Q: What is the target?

A: It is epididymal secretory protein E1 from Mirini, possibly just one domain of it. The binder is an 81-residue helical miniprotein.

Q: The target sequence is MRPYVILVVLLAIHRCSCVTPHSDCQNLPTFPSVSIGDCTEQPCKLKSGTTVKFDLSILVRGYVTSMKVKVNAYAMGATVAYPLPNDDVCAGLTDAECPLDDGELVNFQLLFPVLDSFPAVPCIATVTVTSDQGVQGCMTASLQVVR

The starting binder is NPPESEDVREMRREVERVREMVESGDDDEEAVEEVMEKIREAMENTDDPDDRHMFALFFFQMRLLMAMIRMRQAERAARQQ

Co-folded model of the target and the binder:
Amino acid sequence: MRPYVILVVLLAIHRCSCVTPHSDCQNLPTFPSVSIGDCTEQPCKLKSGTTVKFDLSILVRGYVTSMKVKVNAYAMGATVAYPLPNDDVCAGLTDAECPLDDGELVNFQLLFPVLDSFPAVPCIATVTVTSDQGVQGCMTASLQVVR
Amino acid sequence: NPPESEDVREMRREVERVREMVESGDDDEEAVEEVMEKIREAMENTDDPDDRHMFALFFFQMRLLMAMIRMRQAERAARQQ
């Protein structure tokens, strides 16, 4: 009984700790699940000098052959595009490969490098995934770079 | 230190110098723009995709510093009216 109870608790803890509070973009598809590192409350604290992993679930809309991700950072009154090492969502899928069928639930991992030299300022990141079939998901999150 | 080339290391020092300047309240836009141009040239001249991406992150950082300067200057101008 005890080993069985411990296993069930571990599974529940993993599922609960994988969800990060975030905001959906108005009138756009959402991501069914979002995890930003080990963040469980906003603002998500991002340690400088590390690469933070964003894990996003995507409910695929249409027959998708290509997907790109775009990140915009709003800080200090300006919106600036965040350069990603690779914007190819198909290459970043952890449990599937493109092409994708309508209604598939797939998982995408985005790598978000945070340089030591980045200013320790709050920002709002907008993450948008767009395919050859249109927007597949959009979210915003409040972030804070910390040392 | 496998990931960082000499060119990236030198540019990081330029970026850090300008970051410290701006964060101390010195709003020298020209100094920031000079580093941005050096970064742009470095991105165009490198064949290493890891270096190019690091330079792009430096450029992103410079744009944030420029936004900070412009916001502070606009606030000063508004107060003098």

Where do they meet?

A: Mainly the binder's third helix lies on a largely nonpolar patch formed by two target stretches, Ala73 to Pro85 and Pro113 to Pro119. Every structure and outcome here is a prediction, with no experimental measurement behind it. Each trial is compared with the parent, the best design so far.

Q: Would L64T be preferred over the parent for engaging the target?

A: No, the parent is predicted to bind far better. Its Leu64 rests against the target's Met76 and Pro119, while the variant has no reliable pose. Threonine is probably too small and polar for those neighbours.

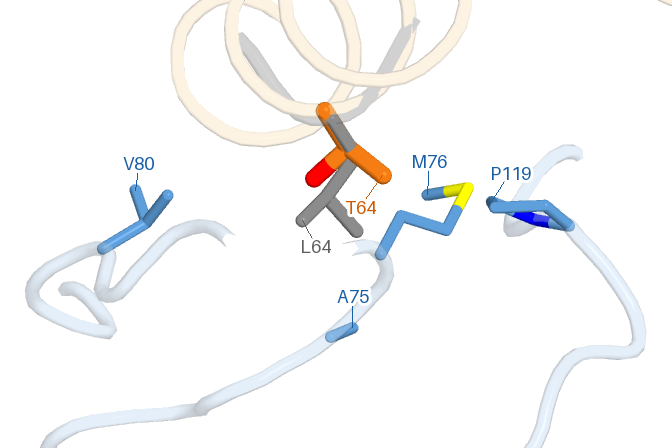
L64T overlaid on the parent's pose near target Met76 and Pro119, with the old side chain gray, the new one orange and target residues blue. Only one of the repeated predictions is pictured each time, with dashes for its possible hydrogen bonds; a bond that most other predictions lack is treated as absent in the text.

Q: Does M54F do anything to binding?

A: Yes, it weakens predicted binding. Both side chains touch the target's Leu115, and the binder's Asn1 gains a hydrogen bond to target Thr51. These contacts don't explain the loss, though a rigid ring may fit less easily than methionine.

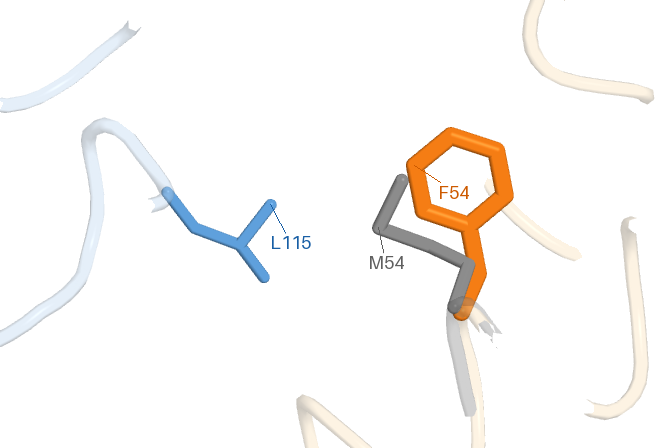
M54F beside target Leu115.

Q: Does A56V reduce affinity?

A: Yes, predicted affinity falls sharply. The binder's Ala56 sits against target Pro83, and with valine no dependable pose emerges. A branched side chain may crowd this spot.

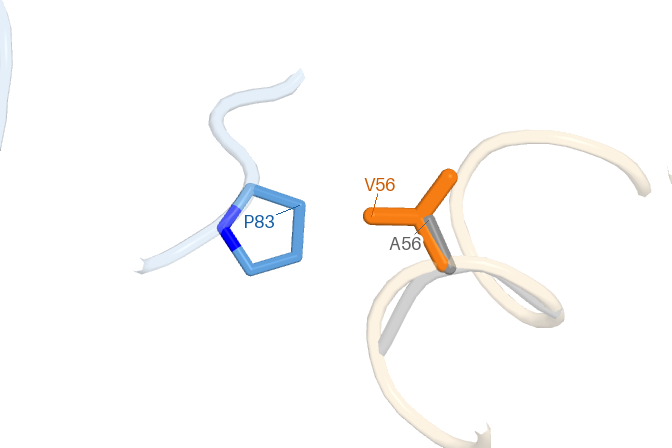
A56V overlaid on the parent's pose near target Pro83.

Q: Is binding gained or reduced with L57P?

A: Greatly reduced, in the prediction. Leu57 nestles among the target's Tyr82, Pro83, Pro113 and Leu115, whereas the variant cannot be placed with confidence. Proline lacks that reach and probably disrupts the third helix too.

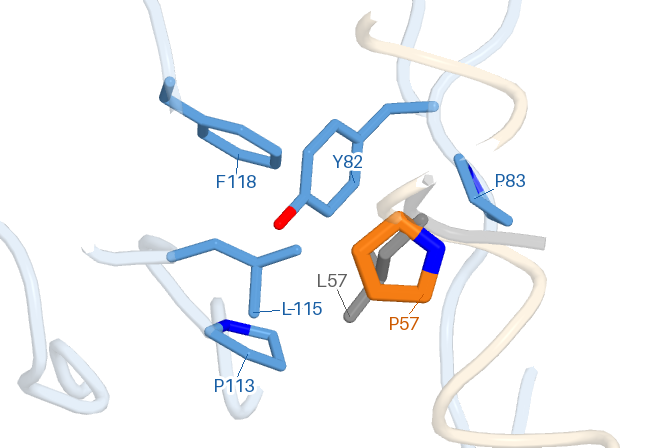
L57P overlaid on the parent's pose near target Tyr82, Pro83, Pro113 and Leu115.

Q: Would A56L bind more weakly than the parent, or more strongly?

A: More weakly, the prediction says. Leucine still touches target Pro83, but the binder's His53 loses its hydrogen bond to that residue's backbone. Extra bulk seems unwelcome, although valine fares worse, so branching close to the backbone may also matter.

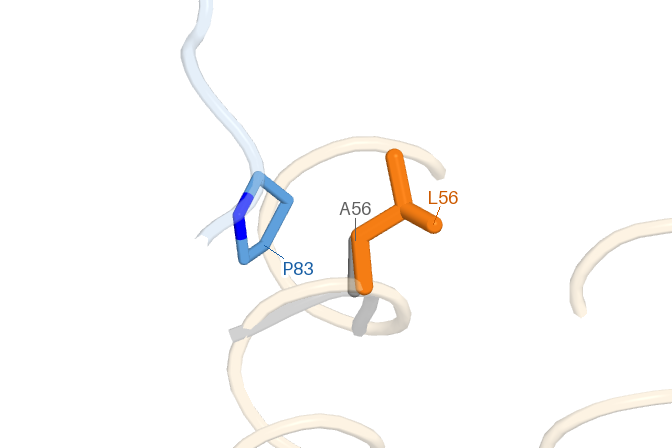
A56L beside target Pro83.

Q: Is L57I predicted to bind more strongly?

A: No, it appears to bind far more weakly. Leucine's fit among target Tyr82, Pro83, Pro113 and Leu115 gives way to an uncertain pose. Isoleucine is the same size and just as nonpolar, which suggests that shape matters here.

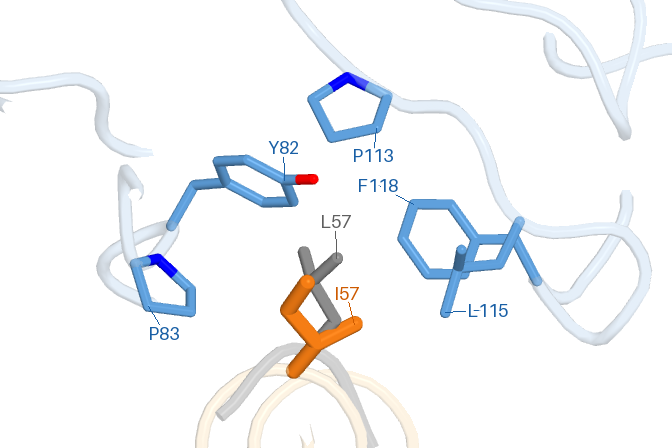
L57I near target Tyr82, Pro83, Pro113 and Leu115.

Q: Would V15H be preferred over the parent?

A: No, the parent has the better predicted binding. Val15, on the first helix, has no lasting target contact, while histidine hydrogen-bonds to target Ser117. The binder's His53 and Gln61 also gain packing on Pro83 and Pro119, respectively. Added contacts leave the decline unexplained.

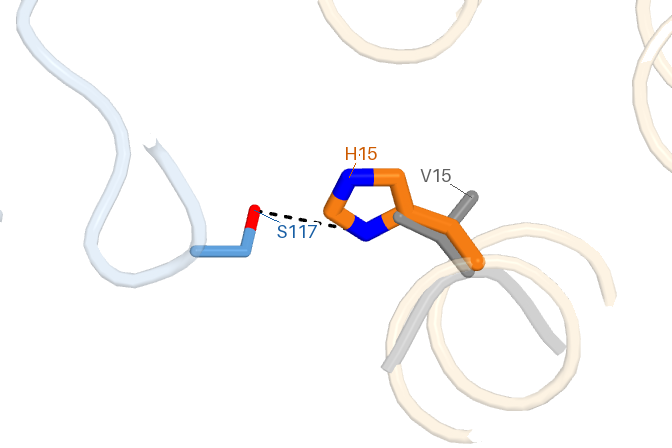
V15H beside target Ser117.

Q: Does L64H affect binding at all?

A: Yes, it greatly weakens modelled binding. No convincing pose replaces leucine's contacts with target Met76 and Pro119. As with threonine, a polar group seems ill suited to this greasy surface.

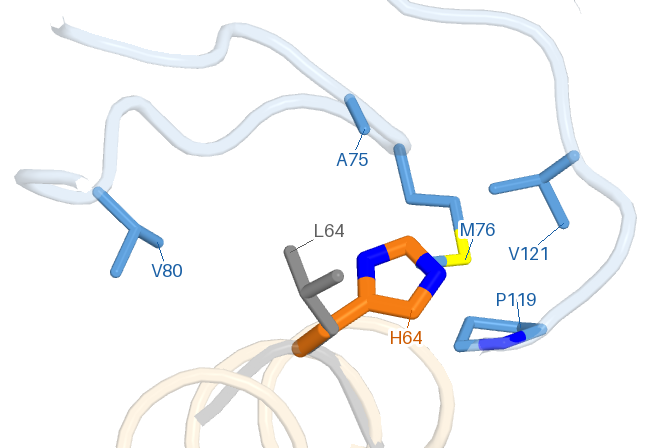
L64H overlaid on the parent's pose near target Met76 and Pro119.

Q: Does R63K lower affinity?

A: No, predicted affinity increases, and this variant becomes the parent. Both residues lie against target Val80 and carry a positive charge. The contacts show no cause, but lysine's slimmer tip may fit more comfortably.

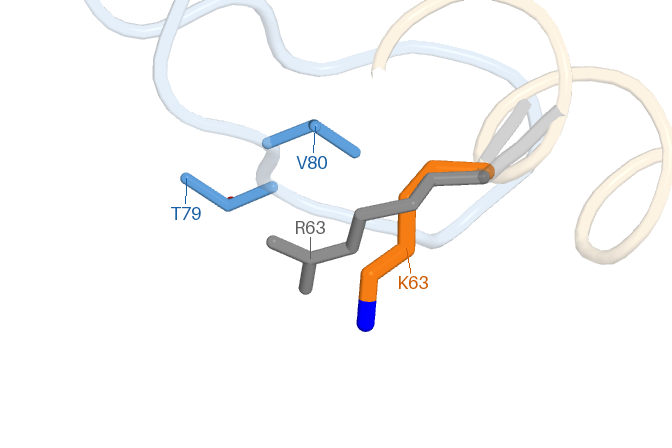
R63K near target Thr79 and Val80.

Q: With Lys63 in place, is binding gained or reduced by L64T?

A: Again, it is predicted to be greatly reduced. Leucine packs against target Met76 and Pro119, and threonine leaves the pose uncertain, so the new parent tolerates it no better.

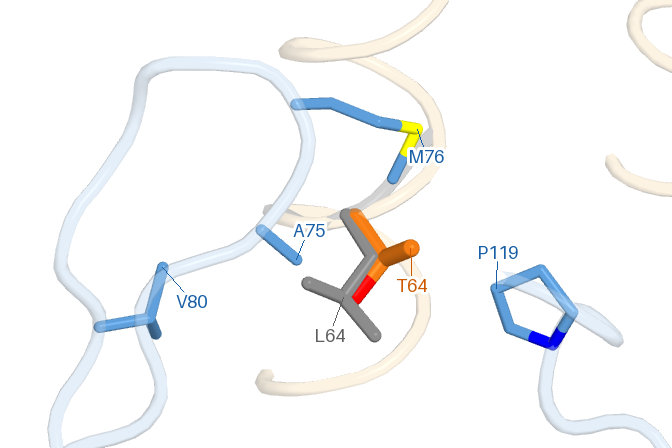
L64T overlaid on the parent's pose near target Met76, Val80 and Pro119.

Q: Would K63H bind more weakly or more strongly?

A: More weakly, by prediction. Histidine keeps the contact with target Val80, but other binder residues shift. Leu64 trades Met76 for Phe118 and Val121, Leu65 reaches Pro119, Phe58 leaves Leu115, and Met68 leaves Met76. The short ring may alter how the helix sits.

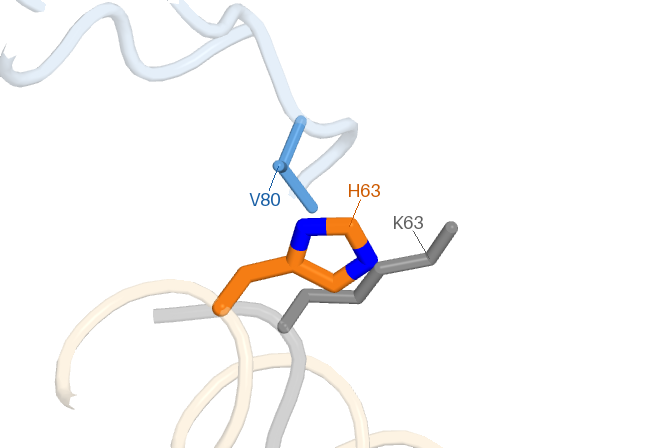
K63H beside target Val80.

Q: Is D7E predicted to bind more strongly?

A: No, it appears comparable, so the parent stays. Neither residue makes steady contact with the target from this first-helix position, and the charge is unchanged.

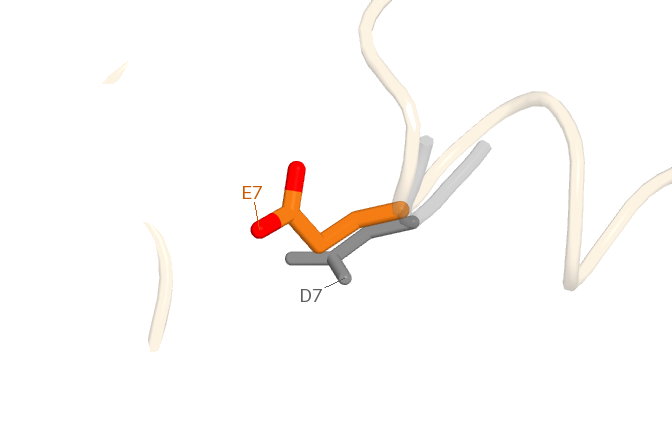
D7E, with no target residue close enough to draw.

Q: Would L57F be preferred over the parent?

A: No, the parent is expected to bind far better. Its Leu57 contacts target Tyr82, Pro83 and Leu115, while phenylalanine yields no trustworthy pose. With proline and isoleucine also faring badly, this hollow seems tailored to leucine.

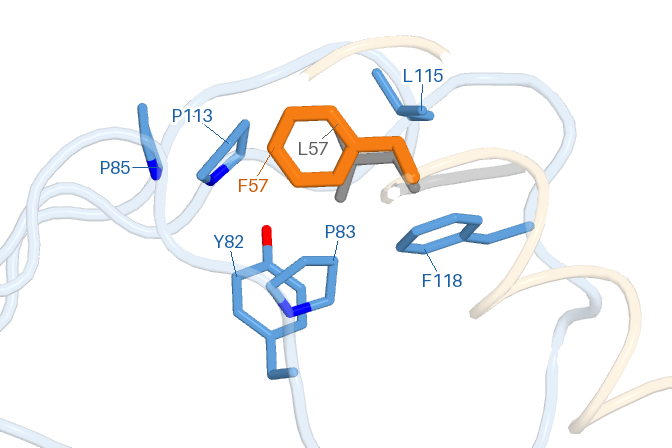
L57F near target Tyr82, Pro83, Pro113 and Leu115.

Q: Does L64I do anything to binding?

A: Yes, it strengthens predicted binding and joins Lys63 in the parent. Isoleucine keeps target Pro119 and exchanges Met76 for Val80. The binder's Gln61 and Leu65 also reach Pro119, and its Arg19 hydrogen-bonds to the Ser117 backbone. Unlike threonine and histidine, isoleucine is wholly nonpolar, and its shape may seat the helix better than leucine's.

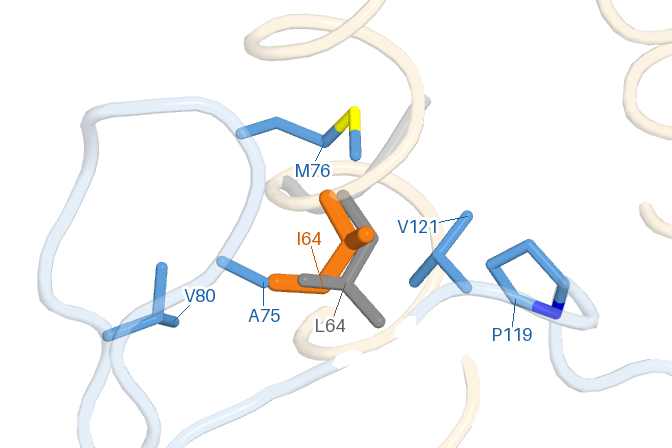
L64I near target Met76, Val80 and Pro119.

Q: Does R19K reduce affinity?

A: Yes, computed affinity decreases. Lysine still touches target Ser117 and sits near the like-charged Arg147, but lacks arginine's hydrogen bond to the Ser117 backbone. The binder's Glu23 also loses a salt bridge with Arg147. Either loss could contribute.

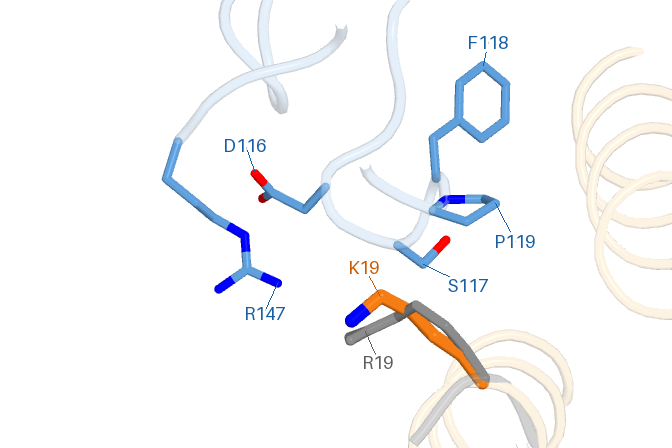
R19K near target Ser117 and Arg147.

Q: Is binding gained or reduced with F60L?

A: Predicted binding is much reduced. Phe60 spans the target's Ala73, Val80, Ala81, Tyr82, Pro83 and Phe118, and leucine misses both alanines. The binder's Gln61 loses its bond to the Ser117 backbone, and Ile64 leaves Val80. New first-helix contacts with target Ser117, Ala120 and Arg147 don't compensate. The broad ring seems needed to fill this space.

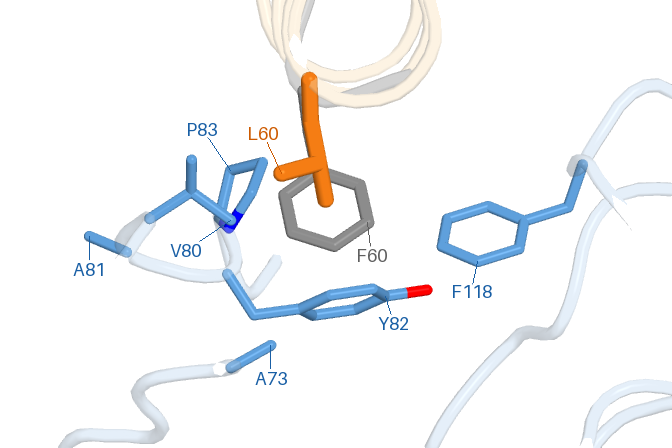
F60L near target Ala73, Val80, Ala81, Tyr82, Pro83 and Phe118.

Q: Would Q61N bind more weakly or more strongly?

A: More strongly, in the prediction, so it is carried forward. Asparagine keeps both hydrogen bonds to target Ser117, including the backbone one, and still touches Phe118, but gives up Pro119. The shorter amide may make those bonds with less flexibility to lose. The binder's Arg19 lets go of Ser117, so that contact appears dispensable here.

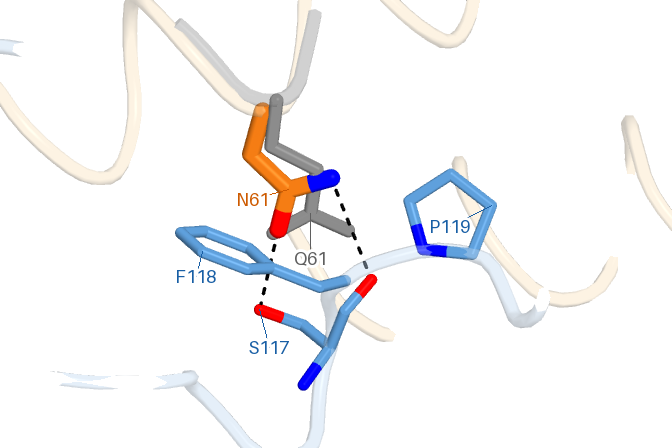
Q61N near target Ser117, Phe118 and Pro119.

Q: Is K63W predicted to bind more strongly?

A: No, it appears far weaker. Tryptophan still touches target Val80, and the binder's His53 gains packing on Pro83, but Phe60 loses Ala81 and Ile64 loses Val80. Like histidine, this ring probably disturbs its neighbours' fit.

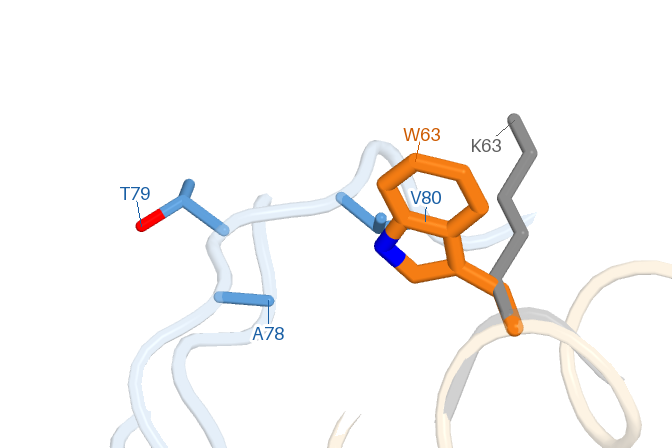
K63W near target Ala78, Thr79 and Val80.

Q: Would H53F be preferred over the parent?

A: No, their predicted binding is about equal, and His53 stays. Phenylalanine gives up the hydrogen bond to the target's Pro83 backbone, keeps Leu84 and Pro85, and adds packing on Pro83 and Pro113. The binder's Arg19 touches Ser117 again. Extra packing may offset the lost bond.

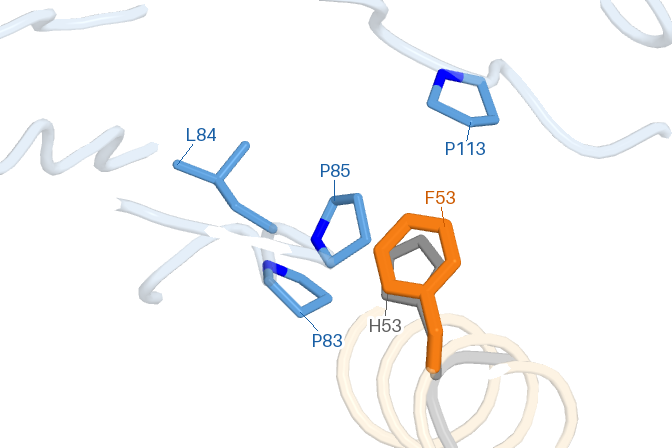
H53F near target Pro83, Leu84, Pro85 and Pro113.

Q: Which design is best overall?

A: R63K+L64I+Q61N, which is predicted to bind far better than the start, with a confidently modelled interface. Its sequence is NPPESEDVREMRREVERVREMVESGDDDEEAVEEVMEKIREAMENTDDPDDRHMFALFFFNMKILMAMIRMRQAERAARQQ

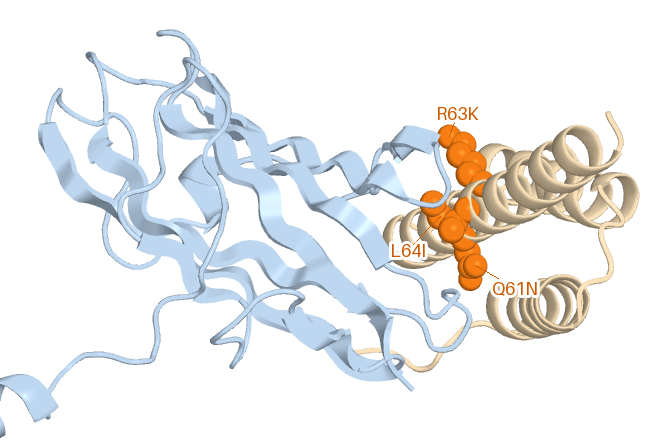
The final complex, with the target pale blue, the binder pale orange and the mutated side chains as orange spheres.

Q: What does this target want from a binder?

A: The predictions favor a closely fitted nonpolar face on the third helix. At its centre are the binder's Leu57, among target Tyr82, Pro83, Pro113 and Leu115, and the broad ring of Phe60, reaching from Ala73 to Phe118. Around them, they favor small Ala56 against target Pro83, flexible Met54 against Leu115, and nonpolar Ile64 against Val80 and Pro119.

Among the binder's polar residues, they favor Asn61 bonding to target Ser117, slender Lys63 beside Val80, and arginine over lysine at 19. Position 53 accepts histidine or phenylalanine. They disfavor bulk at 56, rings at 54 and 63, polar groups at 64, histidine at 15, and even conservative swaps at 57 and 60. Extra contacts alone are no guarantee of better predicted binding.